Reshaping a Helical Minibinder Against a Mycobacterial Integrase

A tryptophan stands on a helix at one end of this binding site, offering a broad ring for a partner to lean against. Beyond it lie an arginine-bearing loop and short strands leading to a proline. The target is a tyrosine-type recombinase/integrase from Mycobacterium, possibly a single domain of it, and the binder is a 66-residue protein with two helices. All structures and binding outcomes described here are computed, not measured.

Target sequence: YPKQPPRPAGDDVWQAALAKADRRIELMIRLAGEAGLRRAEAAQAHTGDLMDGGLLLVHGKGGKRRIVPISDYLAALIRDTPHGYLFPNGTGGHLTAEHVGKLVSRALPGDAT

Starting binder: MITFDEMQELHHEFQSKYEDKFLELLENIGVDSPEFRRALDEFHRENRKLQRFIRRNWGNDDDDDE

The two are predicted to dock like this:
């Protein structure tokens, strides 16, 4: 049967993704969309990277580091995470960049890749 | 329309304008200063504008040939 729902605008896509995300997926989406982290940067993010004053230390390509101010809400999500990697793999490490990318793509429809 | 990679590039370019400023404020003045708070307020105001722009234009209507 033909469907009649209006197509979502870009704002609605982000709202829907955040509304249905669990804590881990919400954290991934906000790191990407609010703090601009690459998939690899988000994958290796660690609670120890949160600095005083609401600043996040980001470990980028080639050993480059940058400091990104983040919202109070995102900082609280990081603070509420058990000490360690934000996205642990269960064996002492963290998820791969590719795994983080797949999770984000599933949560944010509209990516044509 | 804005893809994930374009979103990251926009954020990185925006952030680069403030990187030295926040490092200097941290090292010389501290996080409780009015100077730090003003820099944070400006950053967050501009970052919210960027987020809104990205979200309104989210999608991949002009797919590249990657």
């Amino acid at each position: 049967y033909p469907k009649q729902p209006p197509r979502p605008a870009g704002d609605d896509v982000w709202q829907a993704a955040l509304a249905k995300a669990d804590r881990r997926i919400e954290l991934m989406i906000r790191l990407a969309g609010e703090a601009g982290l690459r998939r690899a940067e988000a994958a290796q993010a660690h609670t120890g990277d949160l600095m005083d004053g609401g600043l996040l230390l980001v470990h980028g390509k080639g050993g480059k580091r940058r400091i990104v101010p983040i919202s109070d809400y995102l900082a609280a999500l990081i603070r509420d995470t058990p000490h360690g990697y934000l996205f642990p793999n269960g064996t002492g490490g963290h998820l791969t960049a590719e795994h983080v990318g797949k999770l984000v793509s599933r949560a944010l429809p509209g990516d044509a890749t | 329309m804005i893809t994930f990679d374009e979103m990251q590039e926009l954020h990185h370019e925006f952030q680069s304008k403030y990187e030295d400023k926040f490092l200097e404020l941290l090292e010389n003045i501290g996080v409780d200063s009015p100077e730090f708070r003003r820099a944070l307020d400006e950053f967050h105001r501009e970052n919210r504008k960027l987020q809104r722009f990205i979200r309104r234009n989210w999608g991949n209507d002009d797919d590249d040939d990657e």

Each step makes several substitutions in the current lead, the best binder so far, so individual effects can only be inferred. The starting binder is the first lead.

Step 1 makes F22V, H44Y and N47K. Binder Phe22 and His44 flank target Pro69, while Asn47 on the second helix hydrogen-bonds to the target backbone at Glu34. The variant ranks far worse. No reliable bound arrangement emerges, so the contacts cannot show which substitution is responsible.

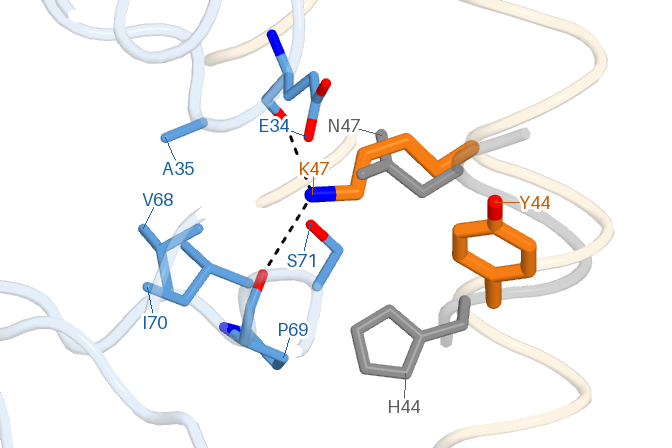
H44Y and N47K near target Glu34, Pro69 and Ile70, with old side chains gray, new ones orange and target residues blue. Only one of the repeated predictions is pictured each time, with dashes for its possible hydrogen bonds; some don't hold up in repeat predictions, and the text doesn't count them.

Step 2 tries M7E, L23Q and F43Y, replacing residues that touch target Trp14, Ala32 and Gly33 (position 7), Ile67 (23) and Pro69 (43). Predicted binding is reduced. Binder Tyr43 keeps its contact, but Glu7 and Gln23 only graze the target, and binder Asp5 loses a salt bridge to target Arg39. These polar replacements probably cover the nonpolar surfaces less well.

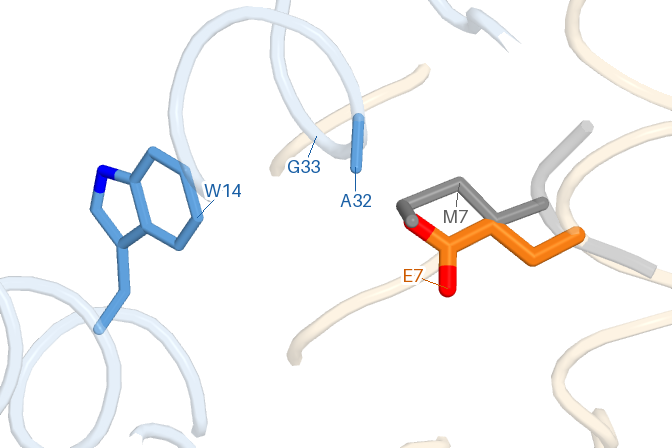
M7E beside target Trp14, Ala32 and Gly33.

Step 3 combines H12Q, Q51Y and N60V. Binder His12 hydrogen-bonds to target Arg38, Gln51 rests on target Glu34, and binder Asn60 skims target Gly110 and Asp111. The modelled interaction gets weaker. Yet binder Gln12 retains the hydrogen bond, Tyr51 forms one to target Trp14, and binder Val60 meets target Pro109. Losses elsewhere, around target Glu34 and Gly53, may outweigh these gains.

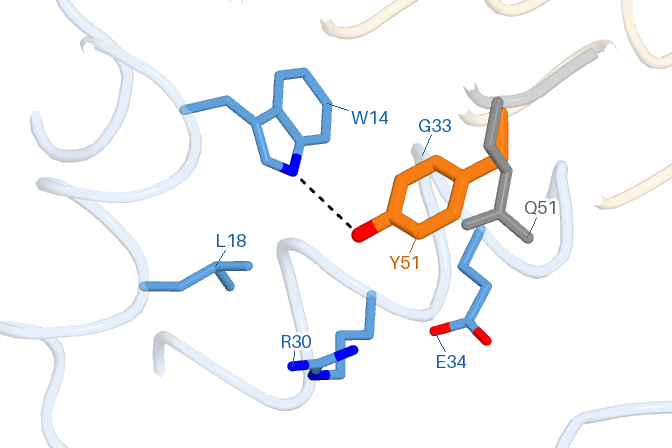
Q51Y among target Trp14, Gly33 and Glu34.

Step 4 introduces Q8Y, E19Q and E66Q. Binder Gln8 lies against target Arg38, position 19 brushes target Arg65 and Arg66, and position 66 has no lasting contact. This design ranks better and becomes the current lead. Binder Tyr8 lies against the same arginine, whose long, flat-tipped side chain suits an aromatic partner. Binder Gln19 settles against target Arg66 and hydrogen-bonds to the Ile67 backbone, plausibly because an amide can donate a hydrogen bond where a carboxylate cannot. Binder His12 gives up its bond to target Arg38.

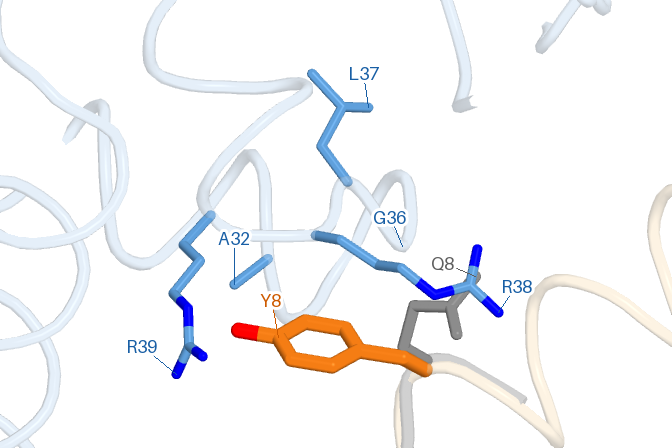
Q8Y beside target Leu37, Arg38 and Arg39.

In step 5, E9R alters a position without steady contact, while F22Y and F43H alter two rings touching target Pro69. The result is expected to be a weaker binder. Both new rings still touch the proline, so the contacts offer no explanation, though their greater polarity may suit it less well.

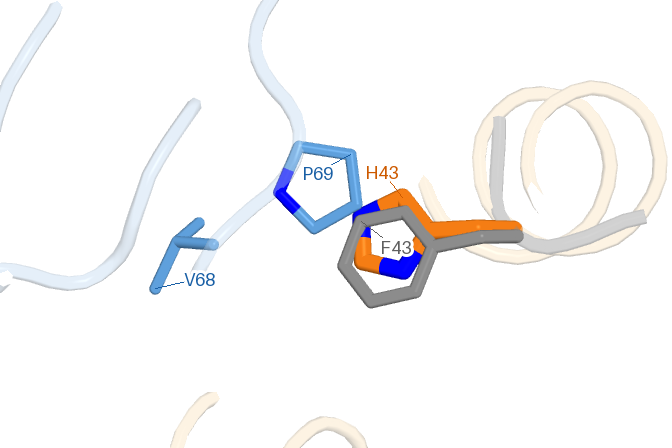
F43H next to target Val68 and Pro69.

Step 6 joins F22Y, again at target Pro69, with R55M and the tail substitution D65E. Binder Arg55 lies on target Trp14, close to the like-charged Arg30, and shares a backbone hydrogen bond with Asp11. The design ranks worse. Binder Met55 preserves the ring contact and backbone bond. Binder Tyr22 now hydrogen-bonds to the target's Ile67 backbone as binder Gln19 lets go of it, perhaps a poor exchange.

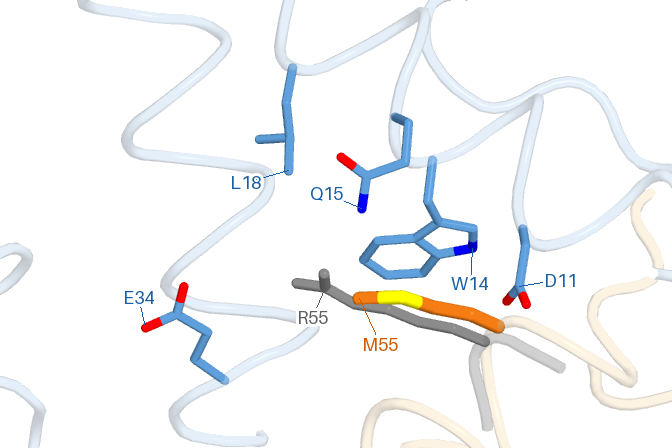
R55M near target Asp11, Trp14 and Glu34.

Step 7 makes H12W, D65L and Q66I. Of the old residues, only binder His12 steadily touches the target, at Arg66. Predicted binding is essentially unchanged. The larger ring meets the same arginine and the tail positions stay unengaged, so extra bulk seems to offer little here.

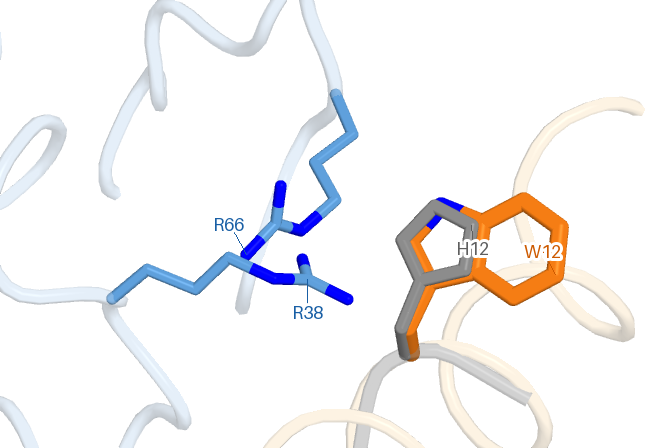
H12W with target Arg38 and Arg66.

Step 8 brings together F4Y, E9M and F22Y. Binder Phe4 nestles against target Val104, Ser105 and Leu108; position 9 is unengaged, and position 22 touches target Pro69. The modelled interaction weakens. Binder Tyr4 shifts toward target Arg38 and Arg39, hydrogen-bonding to the Leu37 backbone but leaving Ser105 and Leu108. That trade may be costly, although F22Y, recurring in a poorer design, is also suspect.

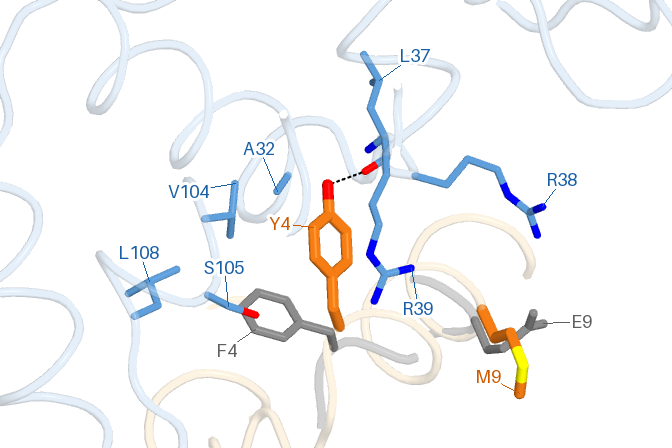
F4Y and E9M with target Leu37, Arg38, Val104 and Leu108.

Step 9 tests H11Q, F22V and, in the free tail, D65G. Binder His11 hydrogen-bonds to the target backbone at Gly33 and touches Glu34 and Gly36, while position 22 still meets target Pro69. Predicted binding is reduced. Binder Gln11 keeps the hydrogen bond but misses target Glu34, and binder Val22 touches target Ile67 instead of Pro69. Both replacements may cover too little surface.

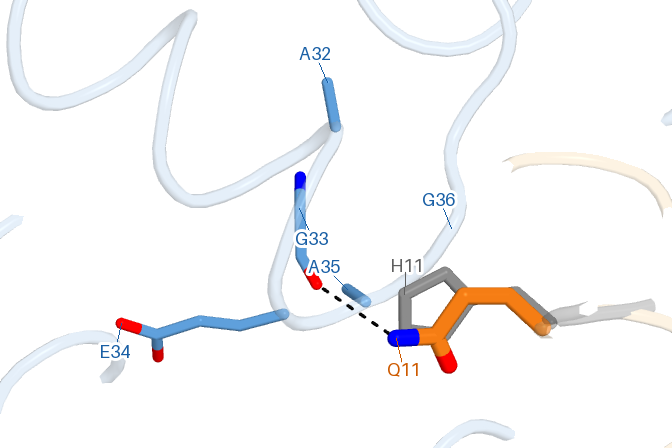
H11Q along the target segment from Ala32 to Gly36.

Step 10 makes H12D, F22I and A39L, at positions touching target Arg66, target Pro69 and nothing steadily, respectively. The variant is expected to be a stronger binder and takes over as the current lead. Binder Asp12 forms salt bridges with target Arg38 and Arg66, a natural charge match. Binder Ile22 spans target Ile67 and Pro69, apparently reaching where valine could not, and binder Leu39 stays off the interface. Either new interaction could account for the gain.

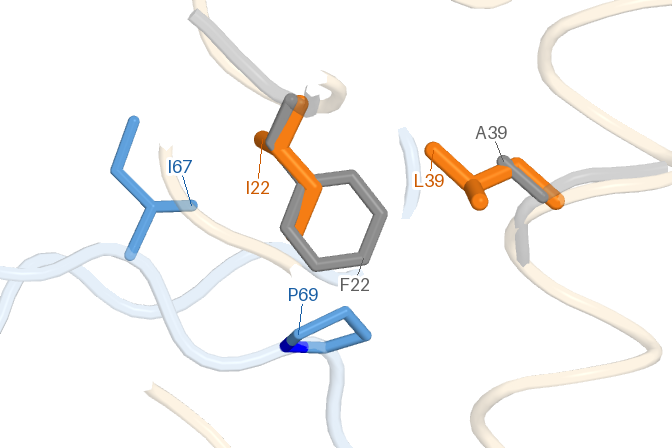
F22I and A39L with target Ile67 and Pro69.

Step 11 applies Y8D, Q19V and H44S. The old side chains cover target Leu37 and Arg38 (position 8), bond to the Ile67 backbone (19), and touch Pro69 and Ile70 (44). The design ranks far worse. It docks differently, with binder Asp8 hardly reaching target Arg38, position 19 unable to make its hydrogen bond, and position 44 missing target Ile70. Shortening several interface side chains together probably undermines the fit.

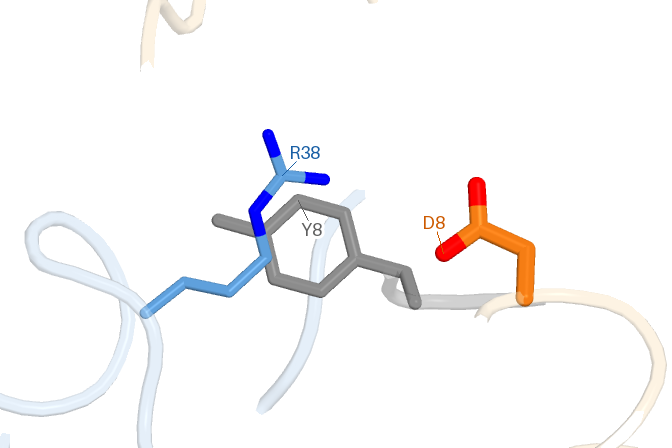
Y8D near target Arg38, with the old binder superimposed on the new pose.

Step 12 uses Y8N, I22A and R56I. Binder Tyr8 covers target Leu37 and Arg38, position 22 spans target Ile67 and Pro69, and position 56 grazes target Asp11. Predicted binding is greatly reduced. The binder shifts, and its Phe4 leaves the target's Val104 patch. Binder Asn8 finds the target's Leu37 backbone, but Ala22 in the binder loses the proline and Ile56 is unengaged. A new hydrogen bond apparently cannot repay the lost bulk.

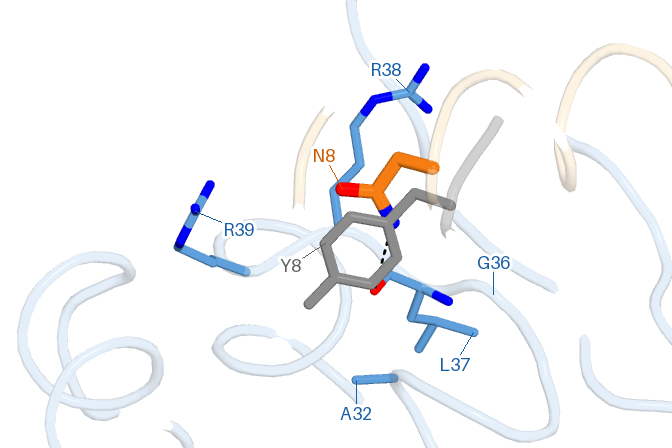
Y8N beside target Leu37 and Arg38.

In step 13 the substitutions are T3L, L40W and F43I. Position 3 brushes target Asp111, position 40 bridges target Leu55 and Pro69, and position 43 also meets that proline. The modelled interaction gets weaker. Binder Leu3 reaches target Gly110 and position 43 keeps its contact, but binder Trp40 swaps its nonpolar partners for a hydrogen bond to the target's Gly53 backbone. The indole may be too bulky for leucine's place.

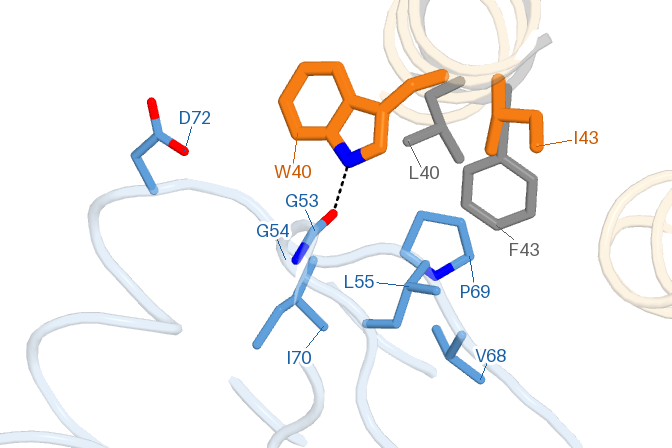
L40W and F43I around target Gly53, Leu55 and Pro69.

Step 14 changes the first helix with F4L, M7K and Y8F. The old residues touch, in order, the target's Val104 patch, Trp14 and Ala32, and Leu37 and Arg38. The variant ranks about the same, and the current lead stays. All the new residues reach target Thr113, and binder Lys7 hydrogen-bonds to the target's Ala32 backbone, perhaps offsetting bonds lost by binder His11 and Arg55. Binder Phe8 still covers target Arg38, suggesting that the ring matters more than the hydroxyl.

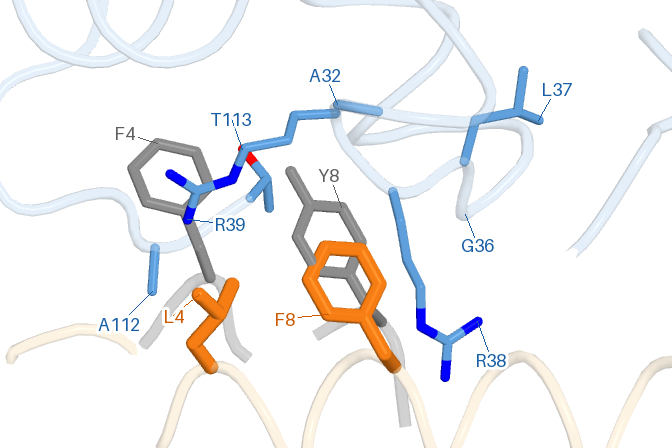
Y8F and F4L with target Leu37, Arg38, Ala112 and Thr113.

Step 15 makes F36Y, L40R and R56Y. Binder Phe36 and Leu40 share target Leu55, position 40 also meets target Pro69, and position 56 skims target Asp11. A weaker binder is expected. Binder Tyr36 adds a hydrogen bond to the target's Gly53 backbone, but binder Arg40 abandons both its partners and Tyr56 makes no steady contact. A charged group probably fits poorly between leucine and proline.

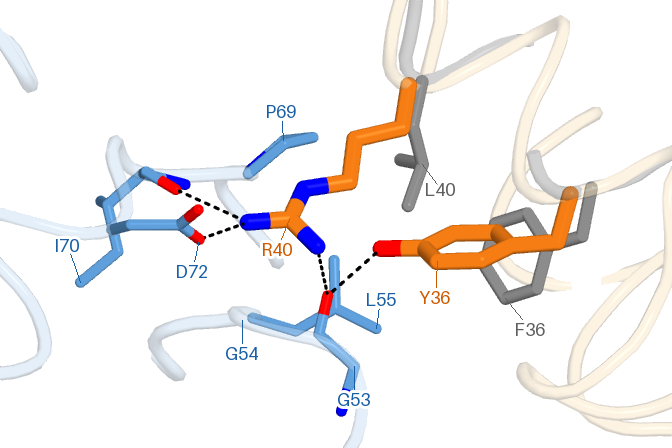
L40R and F36Y near target Gly53, Leu55 and Pro69.

Step 16 combines L40M, Q51I and N60G. Position 40 lies between target Leu55 and Pro69, position 51 rests on target Glu34, and position 60 is unengaged. Predicted binding is improved, making this the current lead. Binder Met40 keeps the proline contact, Ile51 keeps the glutamate contact, and Gly60 grazes target Gly110. Binder Met7, Tyr8 and Phe36 pick up target Gly33, Ala32 and Gly53, respectively. The gain may reflect better overall seating, as the substituted positions explain little themselves.

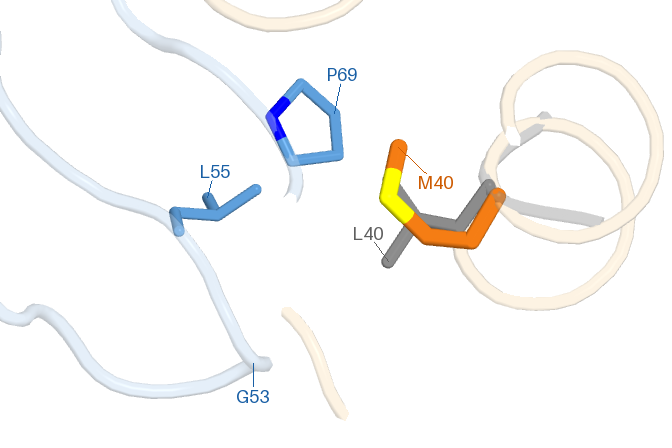
L40M with target Gly53, Leu55 and Pro69.

Step 17 tries F4S, M7I and I22L, replacing contacts with the target's Val104 patch, with Trp14, Ala32 and Gly33, and with Ile67 and Pro69. The modelled interaction gets much weaker. Binder Ser4 disengages, Ile7 scarcely reaches the target, and binder Glu9 and Asp12 lose salt bridges to target Arg38. Binder Leu22 retains its partners and adds target Leu55, so loosening at the start of the first helix is the likelier cause.

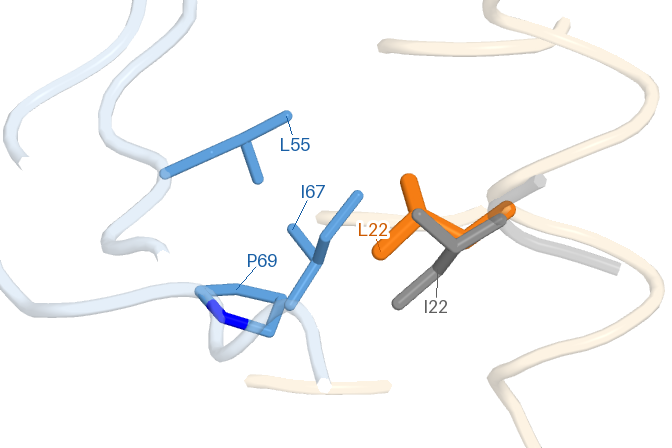
I22L among target Leu55, Ile67 and Pro69.

Step 18 makes F36L, R55E and, in the unengaged tail, Q66S. Binder Phe36 covers target Gly53 and Leu55, while binder Arg55 touches target Trp14, bonds to the Asp11 backbone and now forms a salt bridge with Glu34. The design ranks worse. Binder Leu36 loses steady contact, and Glu55 retains only the tryptophan. Leucine may lack the reach, and glutamate is probably unwelcome near the target's acidic residues.

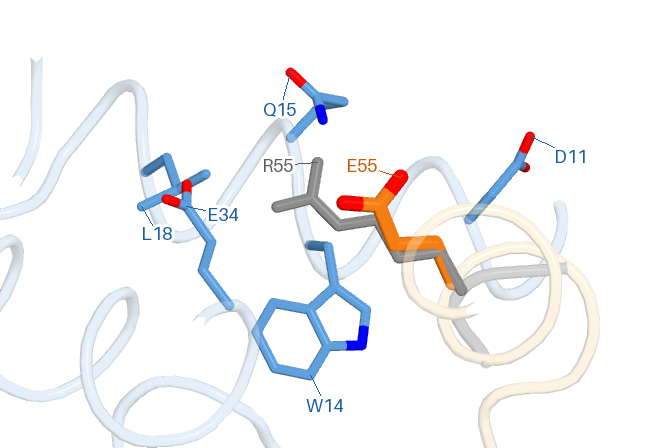
R55E beside target Asp11, Trp14 and Glu34.

The best design overall is the lead from step 16, which carries Q8Y, H12D, E19Q, F22I, A39L, L40M, Q51I, N60G and E66Q. It ranks far better than the starting binder, and its interface is predicted with confidence.

Final binder: MITFDEMYELHDEFQSKYQDKILELLENIGVDSPEFRRLMDEFHRENRKLIRFIRRNWGGDDDDDQ

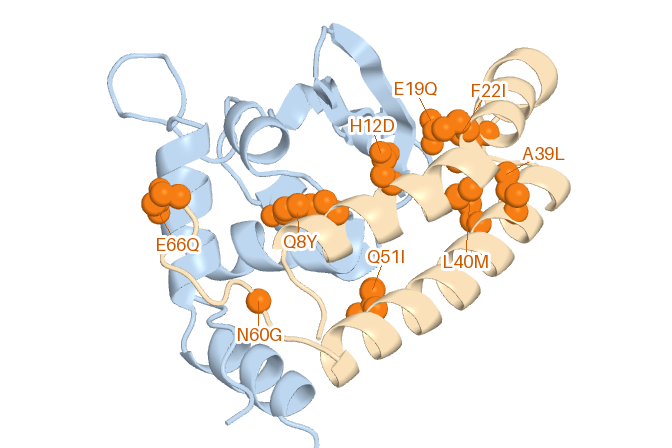
The final complex, with the target pale blue, the binder pale orange and side chains that differ from the start as orange spheres.

For this target, the predictions favor a first helix with substantial nonpolar groups, Phe4 and Met7, against the target's Val104 and Trp14 regions. Around target Arg38, they favor an aromatic ring at binder position 8 and an aspartate at 12, supported by binder Glu9. Binder His11, Gln15, Gln19 and Asn47 supply hydrogen bonds to the target backbone at Gly33, Ala35, Ile67 and Glu34, respectively. The target's Leu55, Ile67 and Pro69 surface is best served by a largely nonpolar cluster of binder Ile22, Leu26, Phe36, Met40, Phe43 and His44. Binder Ile51 and Arg55 meet target Glu34, and binder Arg55 and Trp58 lean on target Trp14.

The predictions discourage small polar residues at binder positions 4 and 8, tyrosine or very small side chains at 22, tryptophan or arginine at 40, an acid at 7 or 55, and the replacements tried at 43 and 44, though each was tested alongside other substitutions. Above all, they favor keeping nonpolar surfaces covered over trading that coverage for an extra hydrogen bond.